# Docking a nanobody on a small helix-turn-helix domain

What can a binder do with a lone phenylalanine on a helix whose exposed neighbours are mostly charged or polar? That residue is the landmark of this site, on a helix-turn-helix type 11 domain-containing protein from Candidatus Lokiarchaeota archaeon. The binder is a nanobody, a single antibody domain that makes contact mainly through three loops, CDR1 to CDR3.

Every structure and every binding outcome below is computed; none has been measured.

Target: MSNIEIKQIILEFLKRSYPKDFSVQEVANETKFHRNTVSVYLKVMVAEKKVLITRKIGKANLYSFLKL

Starting nanobody: DVQLVESGGGLVQPGGSLRLSCAASGRTISDDSVGWFRQAPGKAREFVVAIINADNTFDAVSLEGRFTISRDNAKNTVYLQINSLRPEDTAVYYCASWGVRRDSSGSPSLVDAYWGQGTLVTVSS

Modelled complex:
């Protein structure tokens, strides 16, 4: 599965779940991708301004869809 | 060998409905994430709808709920119900499965996605 499809699946999961936020592990559990893969794509999509880091719990970031 | 085979594509009029099937062999897909993607001529393949985990589904928001996925675990088959068909739904529709496999120690490893060959849906007046 290419990086385009993986990003689409993660992004659509976050869109449908808006305004709820999720840790990397929670996204991995919900999408069935490995957490390392999810972590990379969440960071990419934060940089692309499609996803927002909503809060930090200890060292863990939580992510949500960035609704404009 | 793992194989996904789509069927049910064809020519339909706008406003019509189709049900696509994706029969899996070589692997039980009941624990996988499974989903449908489509590729219109000259465009990138785009996400349509998926079952994530055994009972969670979600679809692309822009498709306005016209696409419904279901799974029959006894037949190892995934379905796509397409309603209120529009000319812009013309595409090759692919099913895919993906998931995380655990090794003998219980450690997860990524299972590569498996893709079907696609089935063509043409919507024309």
């Amino acid at each position: 599965m290419s990086n385009i499809e993986i990003k689409q699946i993660i992004l659509e999961f976050l869109k449908r779940s808006y305004p709820k936020d999720f840790s990397v592990q929670e996204v991995a559990n919900e999408t069935k991708f490995h957490r390392n893969t999810v972590s990379v794509y969440l960071k990419v999509m934060v940089a692309e301004k499609k996803v927002l880091i909503t809060r930090k719990i200890g060292k863990a970031n939580l992510y949500s869809f960035l609704k404009l | 060998d793992v194989q996904l085979v789509e069927s049910g594509g064809g020519l339909v009029q706008p406003g019509g409905s189709l049900r696509l099937s994706c029969a899996a062999s070589g692997r039980t897909i009941s624990d996988d994430s499974v989903g449908w993607f489509r590729q219109a001529p000259g465009k990138a393949r785009e996400f349509v709808v998926a079952i994530i985990n055994a009972d969670n589904t979600f679809d692309a928001v822009s498709l306005e709920g016209r696409f419904t996925i279901s799974r029959d675990n006894a037949k190892n088959t995934v379905y796509l119900q397409i309603n209120s068909l529009r000319p812009e739904d013309t595409a090759v529709y692919y099913c895919a499965s993906w998931g995380v496999r655990r090794d003998s120690s219980g450690s997860p490893s990524l299972v590569d996605a498996y893709w079907g060959q696609g089935t063509l849906v043409t919507v024309s007046s």

Residues are counted straight along each chain, not by an antibody scheme. The landmark is the target's Phe13. Near it lie Glu5, Gln8, Ile9, Glu12 and Arg16; a second patch holds Asn29, Glu30, Thr31, Lys32, Phe33 and His34; and Met1 sits at the chain's start. The starting nanobody has no dependable modelled pose, so its contacts are unknown.

## CDR2 and the far end of CDR3

Problem: What happens when N56S/T57S in CDR2 joins S109D in CDR3?

Solution: The triple variant is a poorer predicted binder, so the parent sequence stays as it is. Neither version gives a trustworthy pose, and the contacts cannot explain the result.

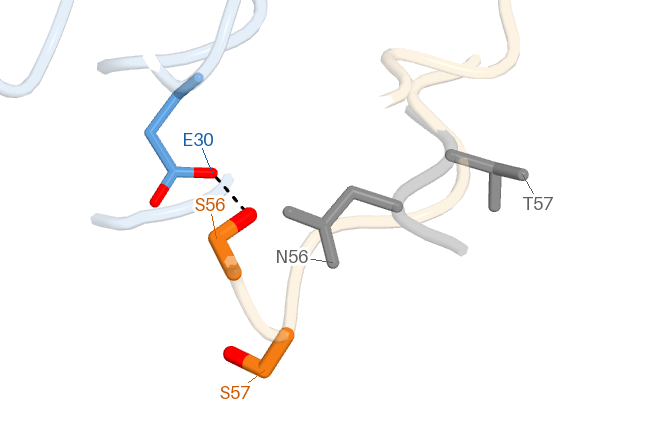
N56S and T57S in close-up, with the old side chains gray, the new ones orange and the target's Glu30 blue. Each close-up shows one of several predicted models, with close polar atoms joined by dashes; the text follows the consensus of the predictions, so the two can differ.

Problem: How does the parent sequence respond to I52E/F58L in CDR2 with A113Y in CDR3?

Solution: This combination, too, is a poorer predicted binder and is set aside. Again no pose can be relied on before or after, so the cause stays open.

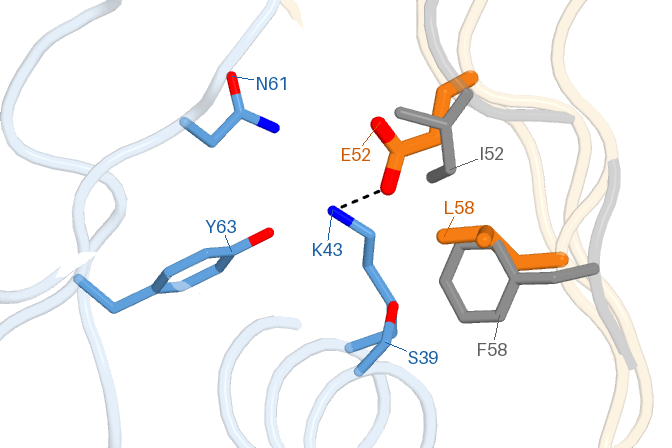
F58L and I52E, with the target's Ser39, Lys43, Asn61 and Tyr63.

Problem: What does I52L/N53G do within CDR2?

Solution: The pair is a better predicted binder, and both substitutions enter the parent sequence. A usable pose now appears: the binder's Leu52 packs against the target's Ile9 and Thr31, while Gly53 only grazes Lys32. An oily side chain plausibly suits Ile9, but Ile52 was oily as well, so the contacts do not say why leucine and glycine do better.

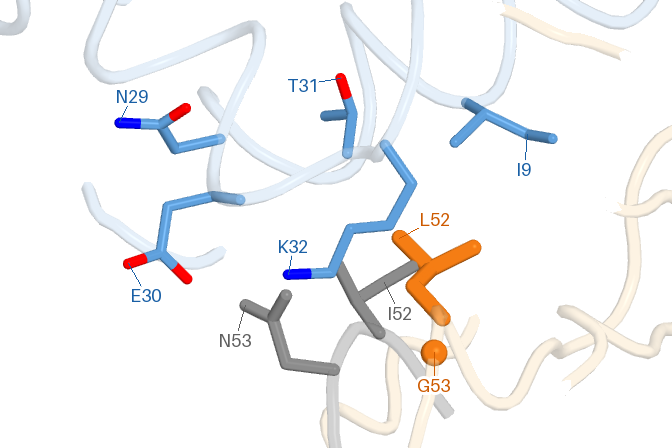
I52L and N53G, with the target's Ile9, Asn29, Glu30, Thr31 and Lys32.

## The CDR2 wall beside Phe13

Problem: With Leu52 and Phe58 both in CDR2, what does L52K/F58Y do?

Solution: It is a poorer predicted binder, and the parent sequence keeps Leu52 and Phe58. Those two rest on Ile9 and Thr31, and on Phe13, respectively; the variant has no reliable pose. Lysine's charge is probably a poor match for Ile9, though the round cannot divide the blame.

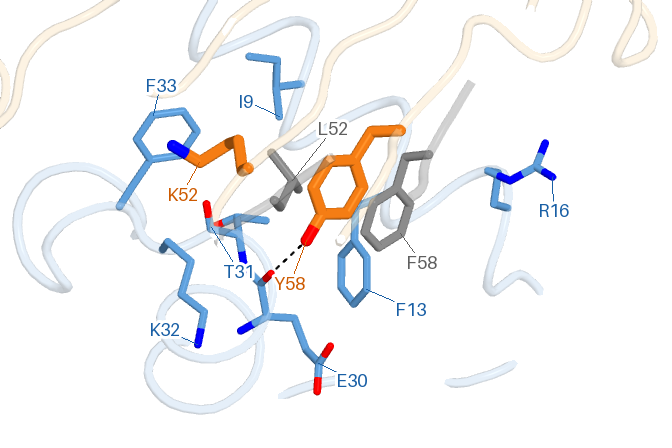
F58Y and L52K, with the target's Ile9, Phe13, Arg16, Glu30, Thr31, Lys32 and Phe33.

Problem: What does A54G, a single substitution in the CDR2 turn, change?

Solution: Next to nothing: it is about as good a predicted binder as the parent sequence, which retains Ala54. Neither residue holds a steady contact. Elsewhere, Phe37 gains packing on Ile9, and Trp98 packs on Lys32 and hydrogen-bonds through its side chain to Thr31's backbone, while Asn56 loses a side-chain bond to Glu30's backbone. These gains and losses may roughly offset each other.

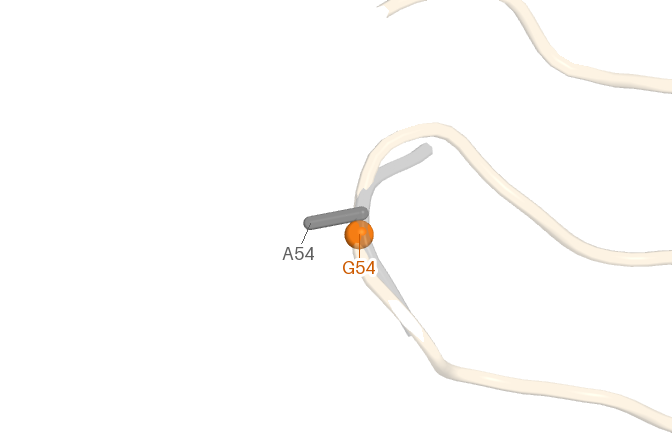
A54G, with no target residue close enough to be drawn.

Problem: What does F58H do on its own?

Solution: It is a far poorer predicted binder, and Phe58 stays. Phenylalanine packs on the target's Phe13; with histidine the confident pose is gone. Histidine is also a ring, but a more polar one, which is a likely reason it suits Phe13 less.

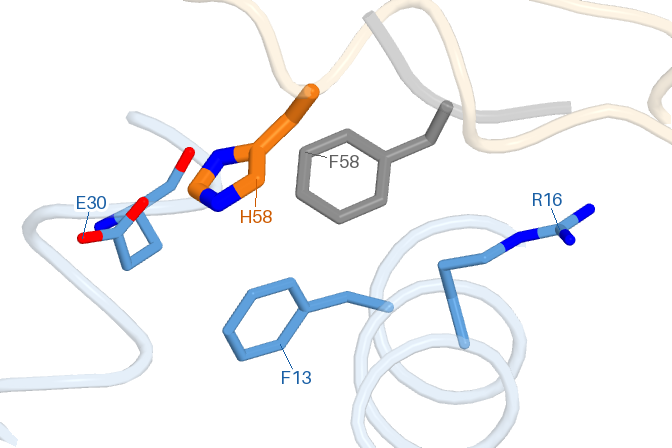
F58H, with the target's Phe13, Arg16 and Glu30.

Problem: And F58D, again alone?

Solution: This variant is likewise a far poorer predicted binder and is not kept. The packing on Phe13 has no dependable replacement. A small, negatively charged side chain probably offers that oily ring little.

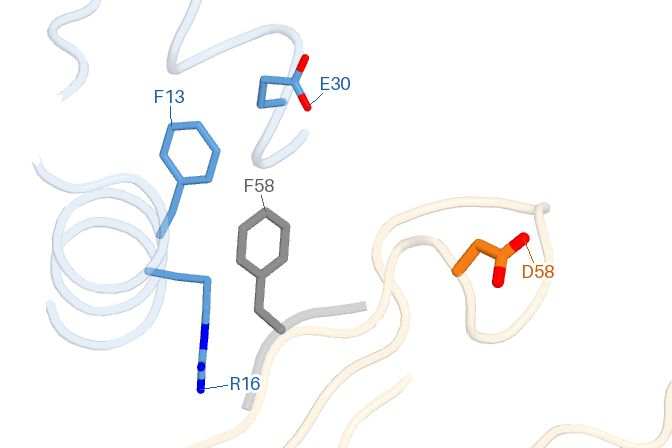
F58D, with the target's Phe13, Arg16 and Glu30.

Problem: How does F58I fare when W98M/P108N changes CDR3 at the same time?

Solution: The trio is a poorer predicted binder, so the parent sequence is unchanged. Before, Phe58 packs on Phe13, Trp98 on Met1 and Ile9, and Pro108 lightly touches Lys32, Phe33 and His34. Afterwards none of these has a reliable pose. Losing two broad aromatic side chains may matter, but the substitutions are not separated.

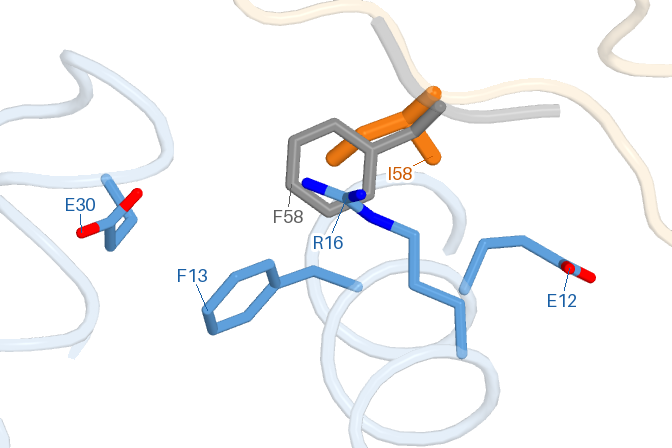
F58I, with the target's Glu12, Phe13, Arg16 and Glu30.

Problem: What does D55G/F58V/D59E do, all within CDR2?

Solution: It is a far better predicted binder, and all three substitutions join the parent sequence. The pose shifts. Val58 packs on Glu12 and Phe13, Ser33 packs on Lys32 and bonds through its side chain to Thr31's backbone, and Leu52 reaches Phe13. In exchange, Asp59's salt bridge and backbone hydrogen bond with Arg16 fade to light contact from Glu59, Arg45 and Phe47 lose backbone bonds to Gln8, and Phe47 no longer packs on Glu12. Position 55 has no steady contact either way. Valine, compact and oily, plausibly suits Phe13 in the new pose, but no single substitution can claim the gain.

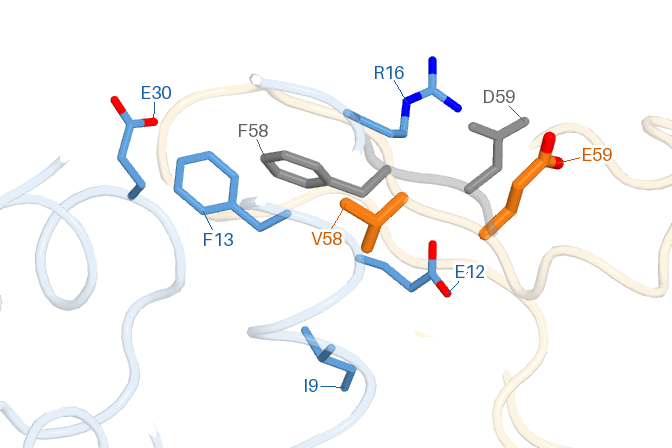
F58V and D59E, with the target's Ile9, Glu12, Phe13, Arg16 and Glu30.

## The CDR2 turn against Glu30

Problem: What follows from L52T/G53P?

Solution: The result is a far poorer predicted binder, and Leu52 and Gly53 remain. Leu52 packs on Phe13 and Thr31; Thr52 packs on Glu30 instead. Pro53 packs on Lys32 but loses Gly53's backbone-to-backbone hydrogen bond with Glu30, and Ala54 loses its own such bond and its packing there. Val100's new packing on His34 does not make up for this. Proline's backbone has less capacity for hydrogen bonding, a likely part of the problem.

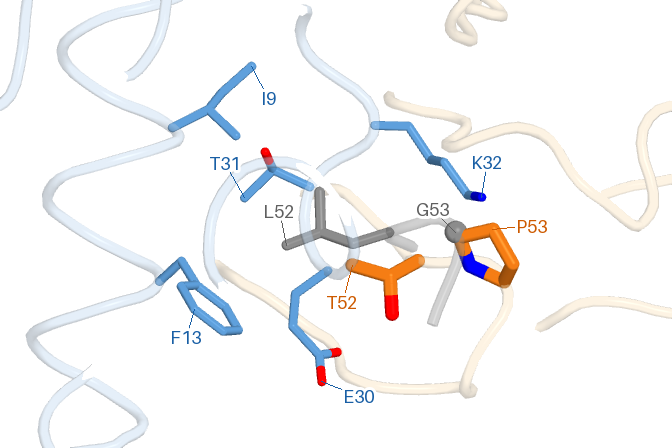
L52T and G53P, with the target's Ile9, Phe13, Glu30, Thr31 and Lys32.

Problem: A54G returns, now in a parent sequence that carries Gly55, Val58 and Glu59. What does it do here?

Solution: This time it is a better predicted binder, and Gly54 is carried forward. It gives up alanine's packing on Glu30 but keeps the backbone-to-backbone bond. Around it, Leu52 packs on Glu30, and Gly55 and Asn56 form backbone hydrogen bonds to the same residue. Glycine's small size may let the turn settle closer.

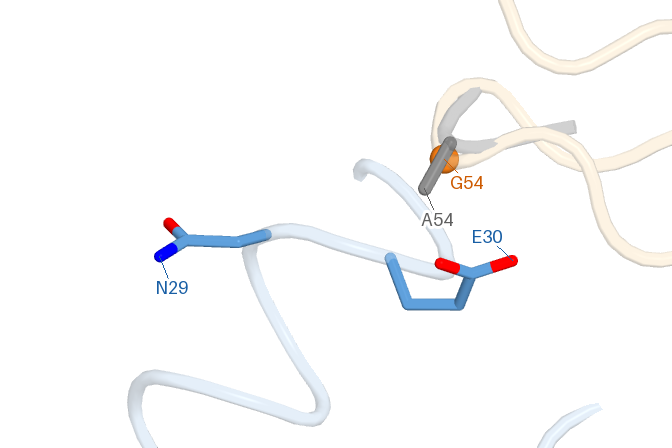
A54G, with the target's Asn29 and Glu30.

## CDR1, CDR2 and CDR3 around Lys32

Problem: What does S33G/G54E/G99N do, with one substitution in each loop?

Solution: It is a poorer predicted binder, and the parent sequence holds. Gly33 loses serine's bond to Thr31's backbone and merely brushes Lys32, as residue 99 does before and after. Glu54 packs on Glu30 but forfeits the backbone bond; Gly55's bond to Glu30 also goes, along with Leu52's packing there and Asn56's on Phe13. Asp31 gains a salt bridge and a backbone bond with Lys32, and Leu52 gains Ile9. Like charges at Glu54 and Glu30 probably count against the trio, without proving which member costs most.

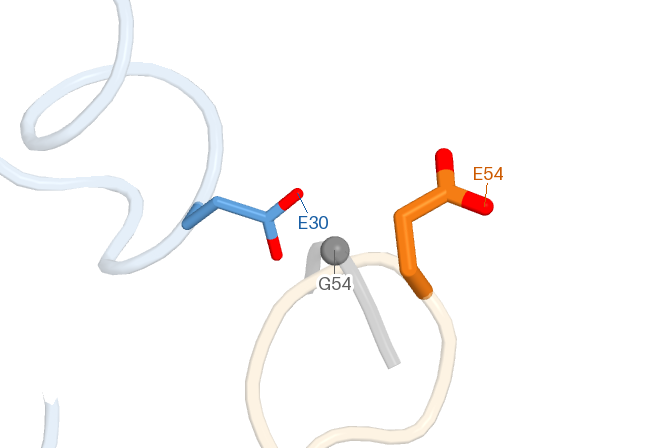
G54E, with the target's Glu30.

Problem: How does D31I/G55A/T57P compare?

Solution: It is a far poorer predicted binder, so none of it is kept. Ile31 skims Lys32 much as Asp31 did. Pro57 keeps the backbone bond to Arg16 and adds packing on it. Ala55, however, loses glycine's backbone bond to Glu30, Gly54 loses its own, and Leu52 trades Glu30 for Ile9 while Asn56 leaves Phe13. Alanine's extra bulk may disturb the turn, though three substitutions arrive together.

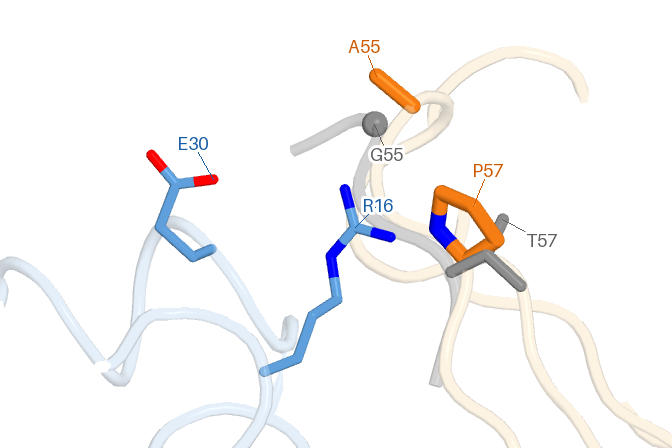
T57P and G55A, with the target's Arg16 and Glu30.

Problem: What does L52I in CDR2 do alongside W98F in CDR3?

Solution: The double variant is a far poorer predicted binder, and the parent sequence stands. Leu52 packs on Phe13, Glu30 and Thr31; Trp98 covers Met1, Ile9, Lys32 and Phe33 and bonds through its side chain to Thr31's backbone. The variant has no firm pose. Phenylalanine is aromatic but cannot make that side-chain hydrogen bond, one plausible cost.

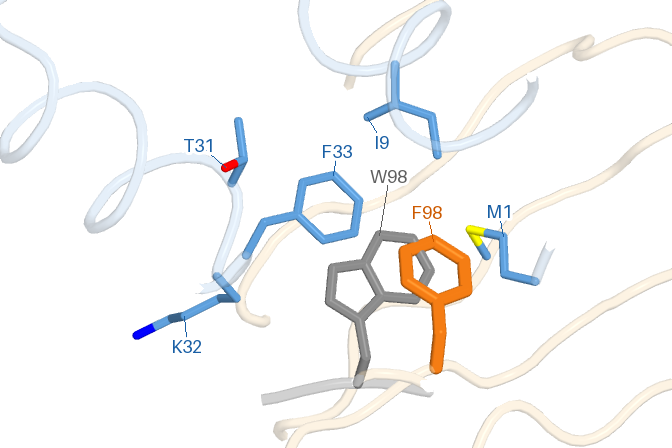
W98F, with the target's Met1, Ile9, Thr31, Lys32 and Phe33.

Problem: What if L52I comes with G53N and R101Y?

Solution: This is another far poorer predicted binder, and it is dropped. Ile52 keeps Phe13 but not Glu30 or Thr31. Asn53 preserves the backbone pairing and adds packing on Glu30 and Lys32, yet Gly54 and Gly55 lose their bonds to Glu30, and Asn56 its packing on Phe13. Residue 101 has no steady contact in either version. Asparagine's bulk may strain the turn, but Ile52 could be equally to blame.

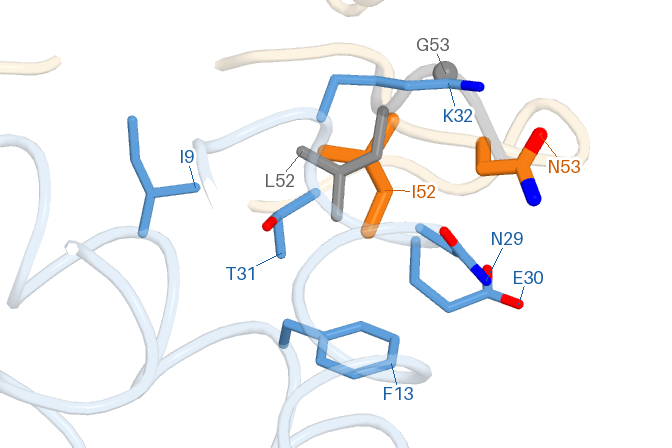
L52I and G53N, with the target's Ile9, Phe13, Asn29, Glu30, Thr31 and Lys32.

Problem: In CDR1, what does D31Y/S33R do?

Solution: It is a far poorer predicted binder, and Asp31 and Ser33 stay. Asp31 only skirts Lys32, whereas Ser33 packs on it and bonds to Thr31's backbone. No confident pose survives. Arg33 would place a positive charge near positive Lys32, a probable handicap.

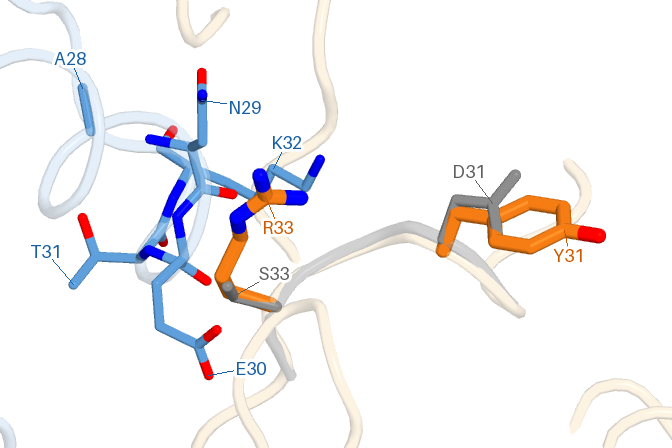
S33R and D31Y, with the target's Ala28, Asn29, Glu30, Thr31 and Lys32.

Problem: What does D31T/S33I/L52I do across CDR1 and CDR2?

Solution: The trio is a far poorer predicted binder and leaves the parent sequence untouched. The contacts of Ser33 and Leu52 have no reliable successor. Isoleucine's side chain cannot replace serine's hydrogen bond, which may contribute.

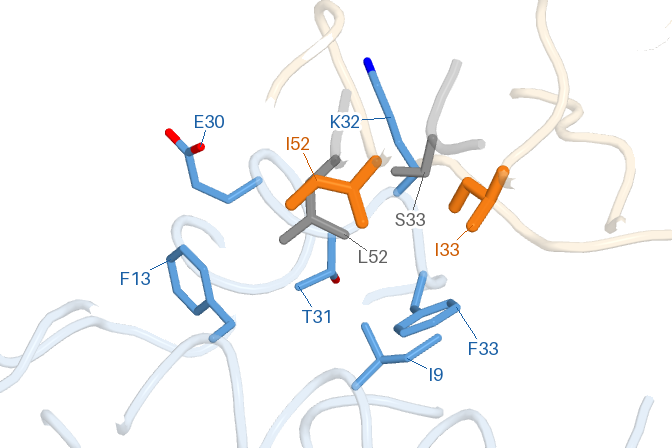
L52I and S33I, with the target's Ile9, Phe13, Glu30, Thr31, Lys32 and Phe33.

Problem: And D31N/S33I with G99I in CDR3?

Solution: Once more the variant is a far poorer predicted binder, and nothing is adopted. The pose is again unreliable. Ile33 has the same inability to hydrogen-bond, while Asp31 and Gly99 had only light contact with Lys32 to lose.

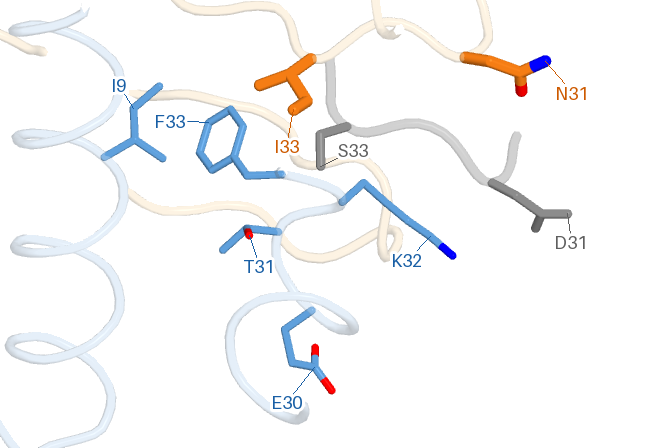
S33I and D31N, with the target's Ile9, Glu30, Thr31, Lys32 and Phe33.

The overall best is therefore the parent sequence formed when A54G is added to I52L/N53G and D55G/F58V/D59E. It is a far better predicted binder than the starting nanobody, with a confident modelled interface.

Final nanobody: DVQLVESGGGLVQPGGSLRLSCAASGRTISDDSVGWFRQAPGKAREFVVAILGGGNTVEAVSLEGRFTISRDNAKNTVYLQINSLRPEDTAVYYCASWGVRRDSSGSPSLVDAYWGQGTLVTVSS

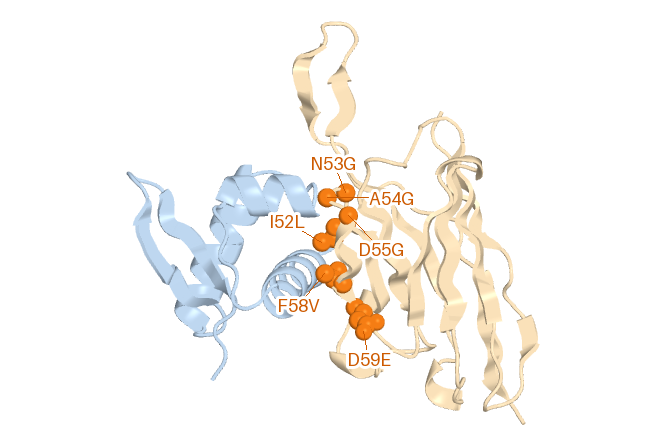
The whole final complex, target pale blue and binder pale orange, with side chains that differ from the start as orange spheres.

## What this target wants from a binder

Around Phe13, the predictions favor oily side chains from CDR2. Val58 serves in the final pose. In the earlier pose Phe58 did, where histidine or aspartate alone was far poorer. At position 52 leucine is favored; lysine, threonine and isoleucine all appear in poorer variants, but always with other substitutions.

Against Glu30, they favor a slim turn, Gly53-Gly54-Gly55, that bonds through its backbone. Only A54G is tested alone, and its benefit depends on the surrounding sequence. Bulk, proline or negative charge in this turn looks risky, though each came in a mixed variant.

Beside Thr31 and Lys32, Ser33 offers a small, polar side chain, and Trp98 combines a broad aromatic face with a hydrogen bond. Replacements at both fare worse, never in isolation. Position 31 remains unresolved.

At the edges, the framework helps: Arg45 pairs with Glu5, Phe37 and Phe47 cover Ile9, and Trp115 meets Met1. None of these four was varied, so their importance is expected from contacts alone.